# Ranking nanobody variants against a Thermosipho cupin

Our target was a cupin from Thermosipho.

Target sequence: MNNKYSYRNNKPVLDKEGIIGTRFFENKKIQIVHISIAPFYELKAHRSDVDALLYVLSGTVEVEIGNEVLKLEKDELVEFPKDVLHSVKNIGEKEAKVLVMKILG

Starting nanobody, numbered sequentially along its chain: ELQLVESGGGLVQAGGSLTVSCAASGFTLSSYITHWSRQAPGKERELVATITKSGKTRYADTVKGRFTISRDNAKNTLYLQMNSLKPEDTAMYYCARLRIGPNAYTYWGQGTQVTVSG

In silico complex, binder last:
């Protein structure tokens, strides 16, 4: 059985100027989306109905979570608690890549 | 052969204006997200302005309202119009071509020096 998953082999679920989001793994417990963000672009503020984690694969992002503003670099992680407003902005000069992992069960 | 060549830098007094340009060859500018960045001596390179394939623009807060990024598709040239220049704008200015996603790549020009005196 082939248990390898790659975002490169999947069609984006979000594809707009400056942002490409690709869901490349999902089961009953977790959903994983790879997100590429161009310089100065952001995932606009929103709330999620499930808890999530954001992990930085490359680049530098500024995240807003409720009243906190945090800068994250490669290999850093932050929690996005359920129902808390959050946003992610690429503040670097290069593409930023992050994983968003939604905890479903 | 792919090239980005910046020009138009120079010495300008504070409060003045200057336009720098970036001539592209070997590819079509409007097929990419492109941007201007700058690096002052002893500082990290910082993003100044971006323009998308469709022409949507974004700016750093430090230059918003003073700088304008634009693109002439017929000349395949990217521009940065800089108004109300301050000594803090002194830097080497670089244009770049950006591709995001699975085959991400940033290609840089060699830069053009802008020096603001006064």
């Amino acid at each position: 059985m082939n248990n390898k998953y790659s975002y490169r082999n999947n069609k984006p679920v979000l594809d707009k100027e400056g942002i490409i989001g690709t869901r490349f793994f999902e089961n009953k417990k977790i959903q994983i989306v790879h997100i590429s963000i161009a310089p100065f672009y952001e995932l606009k503020a929103h709330r999620s109905d499930v808890d999530a984690l954001l992990y930085v694969l490359s680049g530098t992002v500024e995240v807003e979570i409720g009243n906190e503003v945090l800068k994250l670099e490669k290999d850093e992680l932050v929690e996005f608690p359920k129902d808390v407003l959050h946003s992610v902005k690429n503040i670097g000069e290069k593409e930023a890549k992050v994983l968003v992992m939604k905890i479903l069960g | 052969e792919l090239q980005l060549v910046e020009s138009g830098g120079g010495l300008v007094q504070a409060g003045g204006s200057l336009t720098v340009s970036c001539a592209a060859s070997g590819f079509t500018l409007s097929s990419y997200i492109t941007h201007w960045s700058r690096q002052a001596p002893g500082k990290e390179r910082e993003l100044v302005a971006t323009i998308t394939k469709s022409g949507k623009t974004r700016y750093a807060d430090t230059v918003k309202g003073r700088f304008t990024i634009s693109r002439d598709n017929a000349k395949n040239t990217l521009y940065l119009q800089m108004n109300s220049l301050k000594p803090e704008d002194t830097a080497m200015y670089y244009c770049a071509r950006l591709r995001i996603g699975p085959n991400a790549y940033t290609y840089w020009g060699q830069g053009t020096q802008v020096t603001v005196s006064g």

All structures here came from models, and the effects on binding were predicted from them rather than measured.

## Trial 1: Gly101→His

Introducing Gly101→His into the binder's CDR3 loop decreased its predicted affinity. This put a bulky ring where there had been no side chain. Neither the starting design nor the variant could be placed reliably on the target, so we had no contacts to explain the loss.

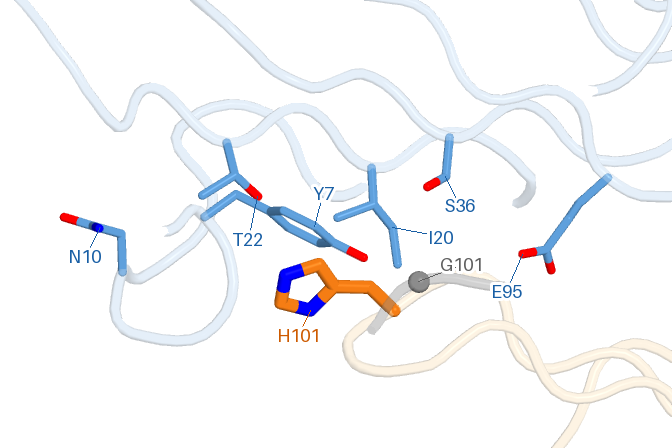
Gly101→His near target Ile20, Ser36 and Glu95, with the old residue gray, the new one orange and target residues blue. Only one of the repeated predictions is pictured each time, with dashes for its possible hydrogen bonds; only those that persist from model to model count as bonds in the text.

## Trial 2: Gly101→Asn

Note that Gly101→Asn was also expected to weaken the complex. Asparagine is smaller than histidine, but the binding geometry remained uncertain. Perhaps the loop needed glycine's backbone freedom.

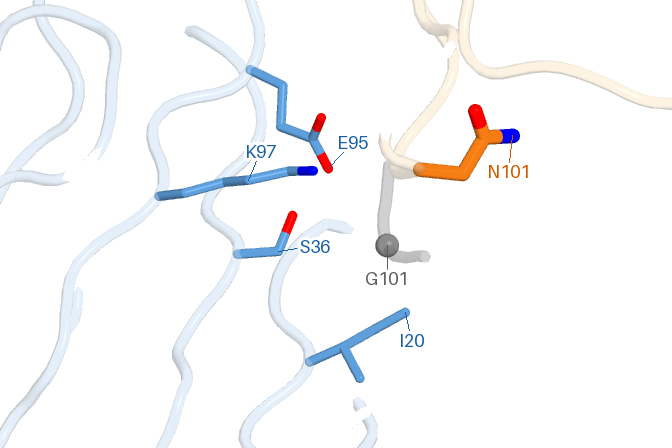
Gly101→Asn with target Ile20, Ser36, Glu95 and Lys97.

## Trial 3: Lys56→Gln

Variant Lys56→Gln showed essentially no change in predicted affinity. It removed a positive charge from CDR2, and again no dependable arrangement emerged. That charge seemed to matter little, and the starting design remained the current lead.

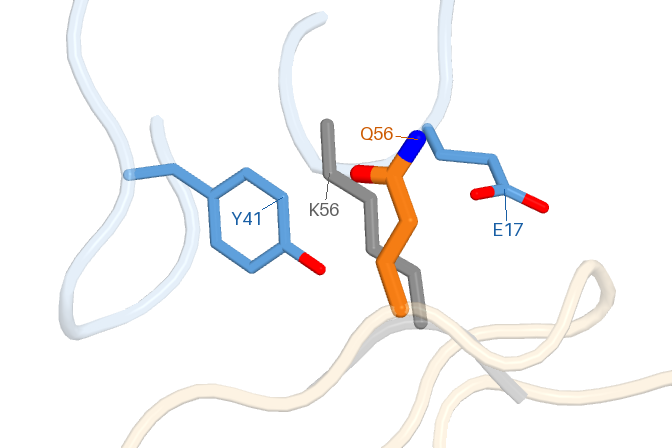
Lys56→Gln with target Glu17 and Tyr41.

## Trial 4: Ala104→Val

With Ala104→Val, the binder's predicted affinity fell. A methyl group in CDR3 became a larger, branched side chain. The bulk may have been awkward, but neither model was certain enough to tell us.

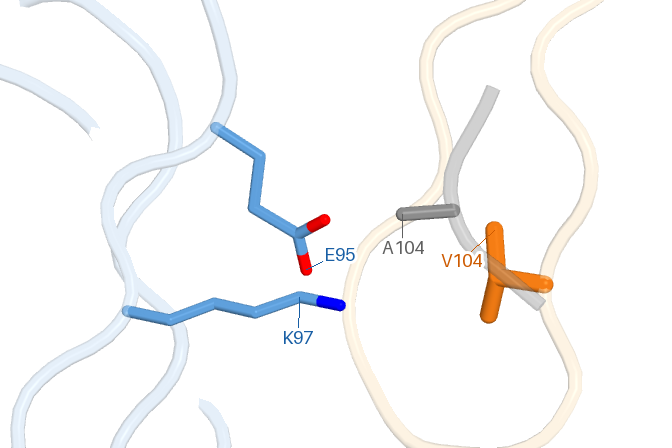
Ala104→Val with target Glu95 and Lys97.

## Trial 5: Arg58→Lys

Introducing Arg58→Lys into CDR2 left predicted affinity about the same. The positive charge was preserved, and this variant did settle into a credible position, with the lysine against target Phe40 and Tyr41. A clearer structure brought no better ranking, however, so arginine stayed.

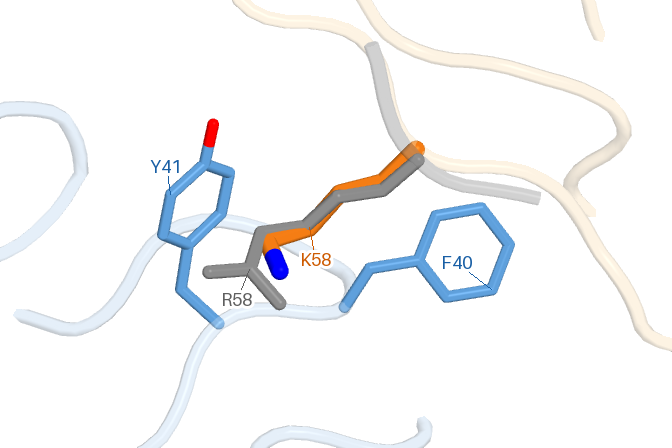
Arg58→Lys with target Phe40 and Tyr41.

## Trial 6: Ile100→Thr

Ile100→Thr was expected to weaken the complex. It made a hydrophobic CDR3 side chain smaller and more polar. Lost nonpolar surface was a plausible cause, although neither version gave trustworthy contacts.

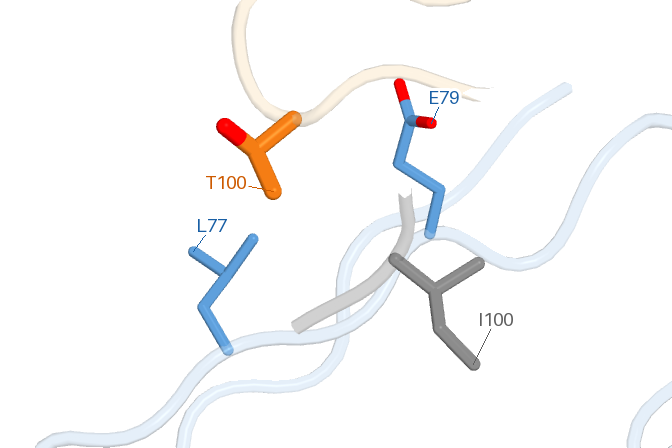
Ile100→Thr with target Leu77 and Glu79, the old binder superimposed on the new pose.

## Trial 7: Leu98→Trp

Variant Leu98→Trp showed a loss in predicted affinity. Tryptophan's broad, rigid ring may have been too much for this CDR3 position, but with both placements unresolved, we could point to no particular clash.

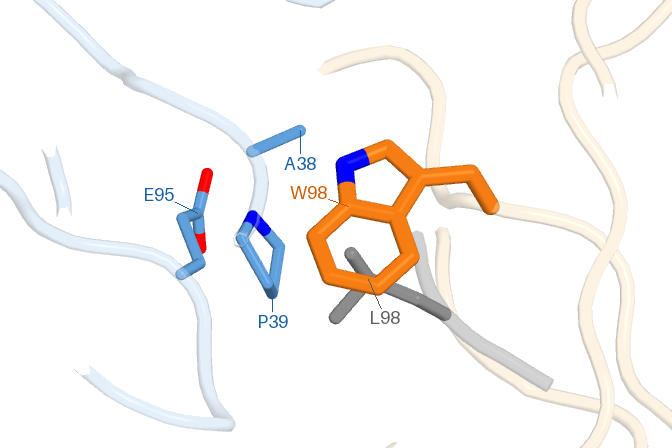
Leu98→Trp with target Ala38, Pro39 and Glu95.

## Trial 8: Leu98→Val

With Leu98→Val, predicted affinity rose. The previously uncertain complex became well defined, with the valine resting on target Pro39. Taken with the tryptophan result, this suggested that a compact hydrophobic side chain best suited the space beside the proline ring. This variant became the current lead.

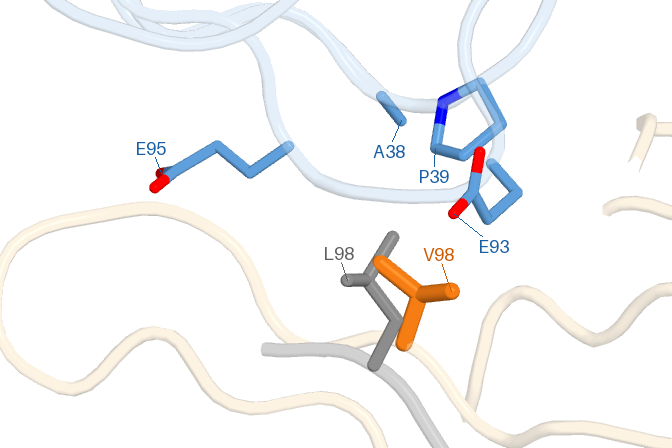
Leu98→Val with target Ala38, Pro39, Glu93 and Glu95.

## Trial 9: Gly101→Asn

Introducing Gly101→Asn, now alongside Val98, sharply decreased predicted affinity. This time we could see what the glycine had been doing: its backbone hydrogen-bonded to target Glu95. With asparagine, the binder no longer had a reliable placement. Adding a side chain may have disrupted the close approach that the bond required.

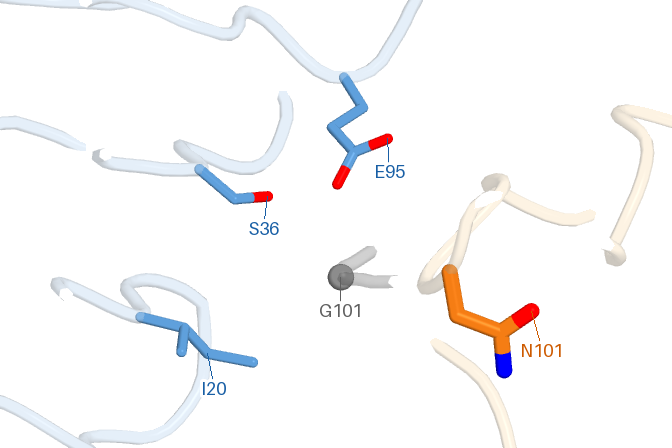
Gly101→Asn with target Ile20, Ser36 and Glu95.

## Trial 10: Thr50→Leu

Thr50→Leu, in CDR2, was expected to weaken the complex. Both residues lay against target Pro39 and Phe40, but elsewhere the binder's His35 lost its contact with Pro39. The larger leucine reached no new partner and may have displaced a useful neighbour.

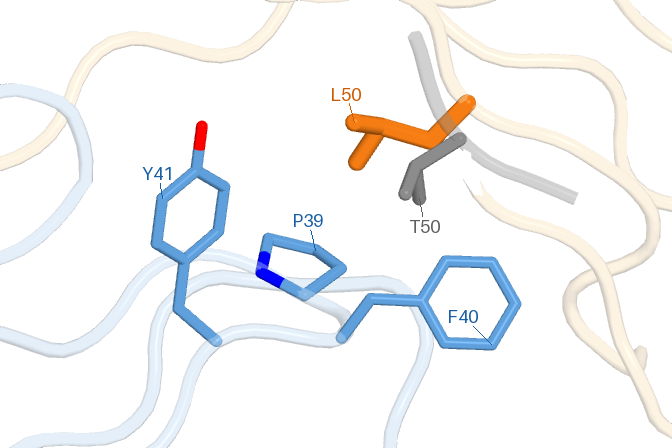
Thr50→Leu with target Pro39, Phe40 and Tyr41.

## Trial 11: Ile33→Phe

For variant Ile33→Phe, the prediction was a loss in affinity. The CDR1 isoleucine had touched target Glu17 and Tyr41. Phenylalanine kept Tyr41 but exchanged Glu17 for Gly18 and Ala38. Meanwhile, binder His35 came away from target Pro39, and binder Lys53 stopped packing against Glu17. The ring apparently found room at the expense of the surrounding fit.

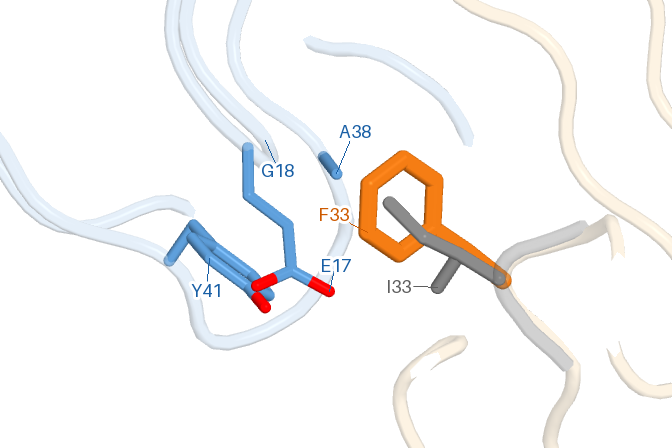
Ile33→Phe with target Glu17, Gly18, Ala38 and Tyr41.

## Trial 12: Gly101→Arg

With Gly101→Arg, predicted affinity fell steeply. You might have imagined a salt bridge to target Glu95, but the arrangement containing glycine's backbone hydrogen bond gave way to an uncertain one. Histidine, asparagine and arginine had all fared worse than glycine, suggesting that space or backbone shape mattered more than charge.

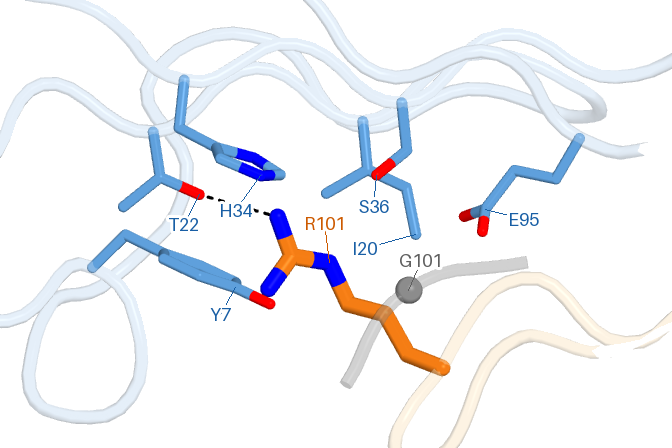
Gly101→Arg with target residues including Ile20, His34, Ser36 and Glu95.

## Trial 13: Ala104→Ser

Introducing Ala104→Ser left predicted affinity essentially unchanged. Alanine had only grazed target Glu95, whereas serine formed a hydrogen bond to it. Such a bond may merely repay the cost of taking polar groups out of water. Serine was tolerated where the bulkier valine had earlier been unfavorable, but the current lead kept alanine.

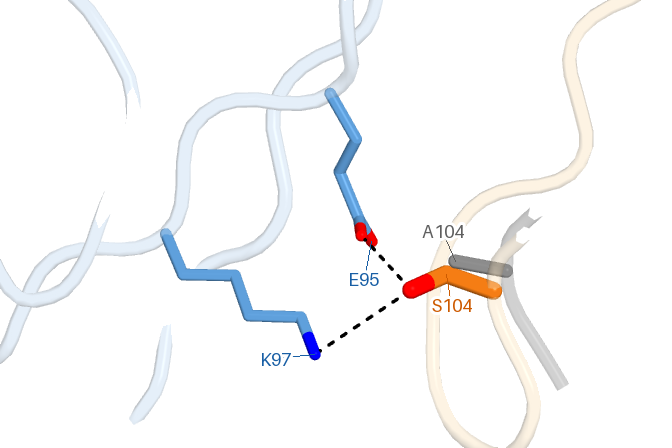
Ala104→Ser with target Glu95 and Lys97.

## Trial 14: Thr52→Arg

Thr52→Arg was expected to strengthen the complex greatly. In CDR2, threonine had sat against target Glu17 and Tyr41. Arginine gave up Glu17, stayed against Tyr41 and hydrogen-bonded to the backbone of target Phe40. Its length and hydrogen-donating tip probably let it reach a group that threonine could not.

Elsewhere, binder His35 gained contact with target Glu93, while binder Arg58 lost contact with Tyr41. Arg52 joined Val98 in the current lead.

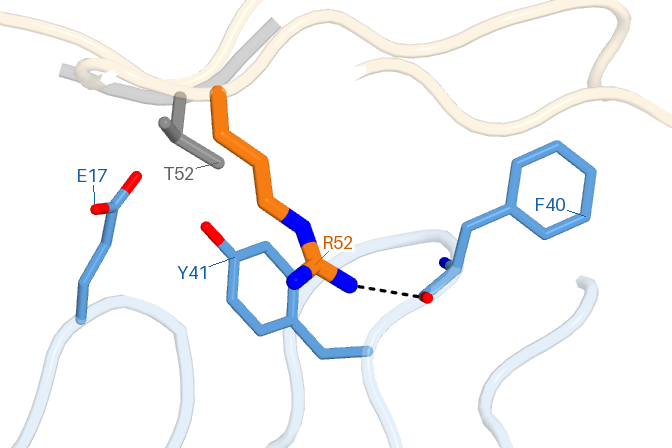
Thr52→Arg with target Glu17, Phe40 and Tyr41.

## Trial 15: Val98→Leu

Variant Val98→Leu, which restored the starting residue, showed a loss in predicted affinity. Leucine touched target Ala38 in addition to valine's partner, Pro39, but binder His35 lost its hold on that proline. As at binder positions 33 and 50, a larger side chain seemed to disturb nearby packing.

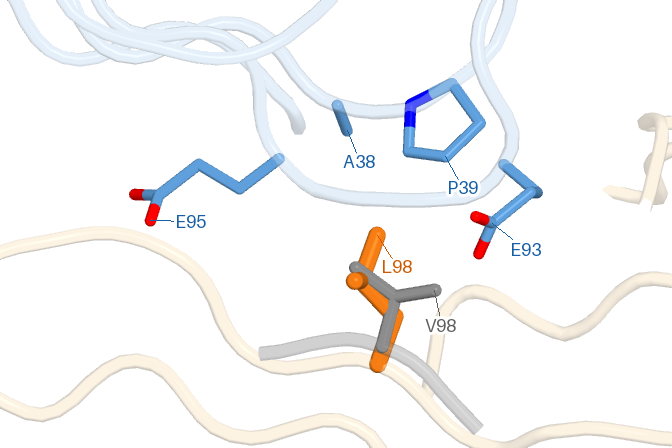
Val98→Leu with target Ala38, Pro39, Glu93 and Glu95.

## Trial 16: Tyr105→Asp

With Tyr105→Asp, predicted affinity rose. Neither residue at this CDR3 position made a consistent contact with the target, and the backbone of binder Pro102 actually lost a hydrogen bond to target Arg8. The contacts therefore did not explain the gain. Asp105 was carried into the current lead.

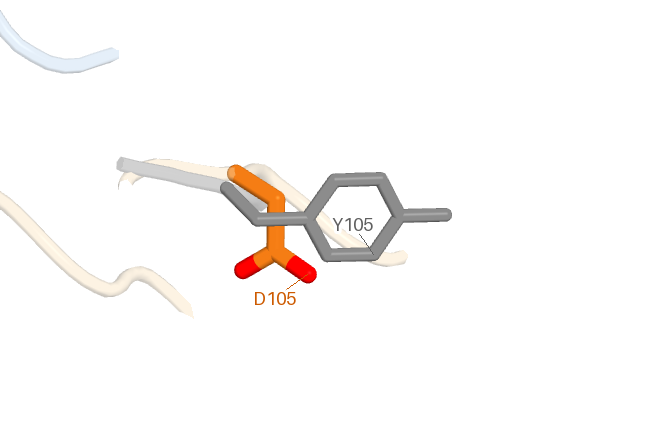
Tyr105→Asp, with no target residue near enough to be drawn.

## Trial 17: Ile100→Leu

Introducing Ile100→Leu greatly decreased predicted affinity. Isoleucine had nestled among target Gly18, Ile19, Ile20, Ser36, Ala38 and Glu95. Leucine lost Ile19 and Ser36, and the hydrogen bonds from binder Arg52 to target Phe40 and from binder Gly101 to target Glu95 also disappeared.

These side chains differ only in branching, so shape was the likely issue. Recall that threonine, branched like isoleucine but smaller and polar, had also fared worse. This site appeared to need both isoleucine's shape and its nonpolar bulk.

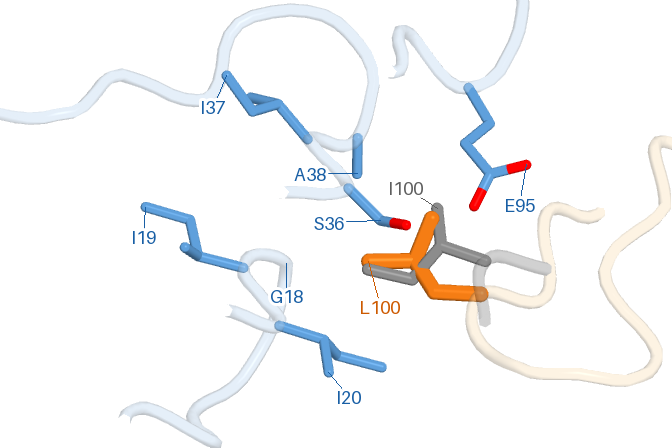
Ile100→Leu with target residues including Gly18, Ile19, Ile20, Ser36, Ala38 and Glu95.

## What the predictions favored

The best design combined Thr52→Arg/Leu98→Val/Tyr105→Asp. It ranked far above the start and had a confidently modelled interface.

Final sequence: ELQLVESGGGLVQAGGSLTVSCAASGFTLSSYITHWSRQAPGKERELVATIRKSGKTRYADTVKGRFTISRDNAKNTLYLQMNSLKPEDTAMYYCARVRIGPNADTYWGQGTQVTVSG

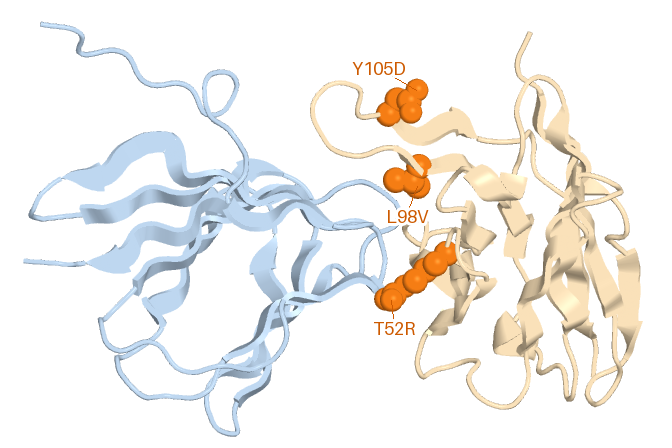
The whole final complex, with the target pale blue, the binder pale orange and the side chains that differ from the start as orange spheres.

So what did this target want? The predictions favored a close fit around its Pro39, Phe40 and Tyr41. The binder's compact Val98 and Thr50 met the proline, together with His35 and framework Leu47, while Arg58 lay against Phe40 and Ile33 against Tyr41. A long hydrogen-bond donor, Arg52, reached the target backbone. On the flanks, binder Lys53 engaged target Glu17, and binder His35, Leu47 and Trp108 met target Glu93.

In CDR3, the predictions favored isoleucine at 100 against the target's strands, glycine at 101 with its backbone bonded to target Glu95, and a small residue at 104. Aspartate was preferred to tyrosine at 105, for reasons that stayed unclear.

They argued against adding a side chain at binder position 101, altering the branching or polarity at 100, and adding bulk at 33, 50 or 98, where larger residues repeatedly cost His35 its contact with target Pro39.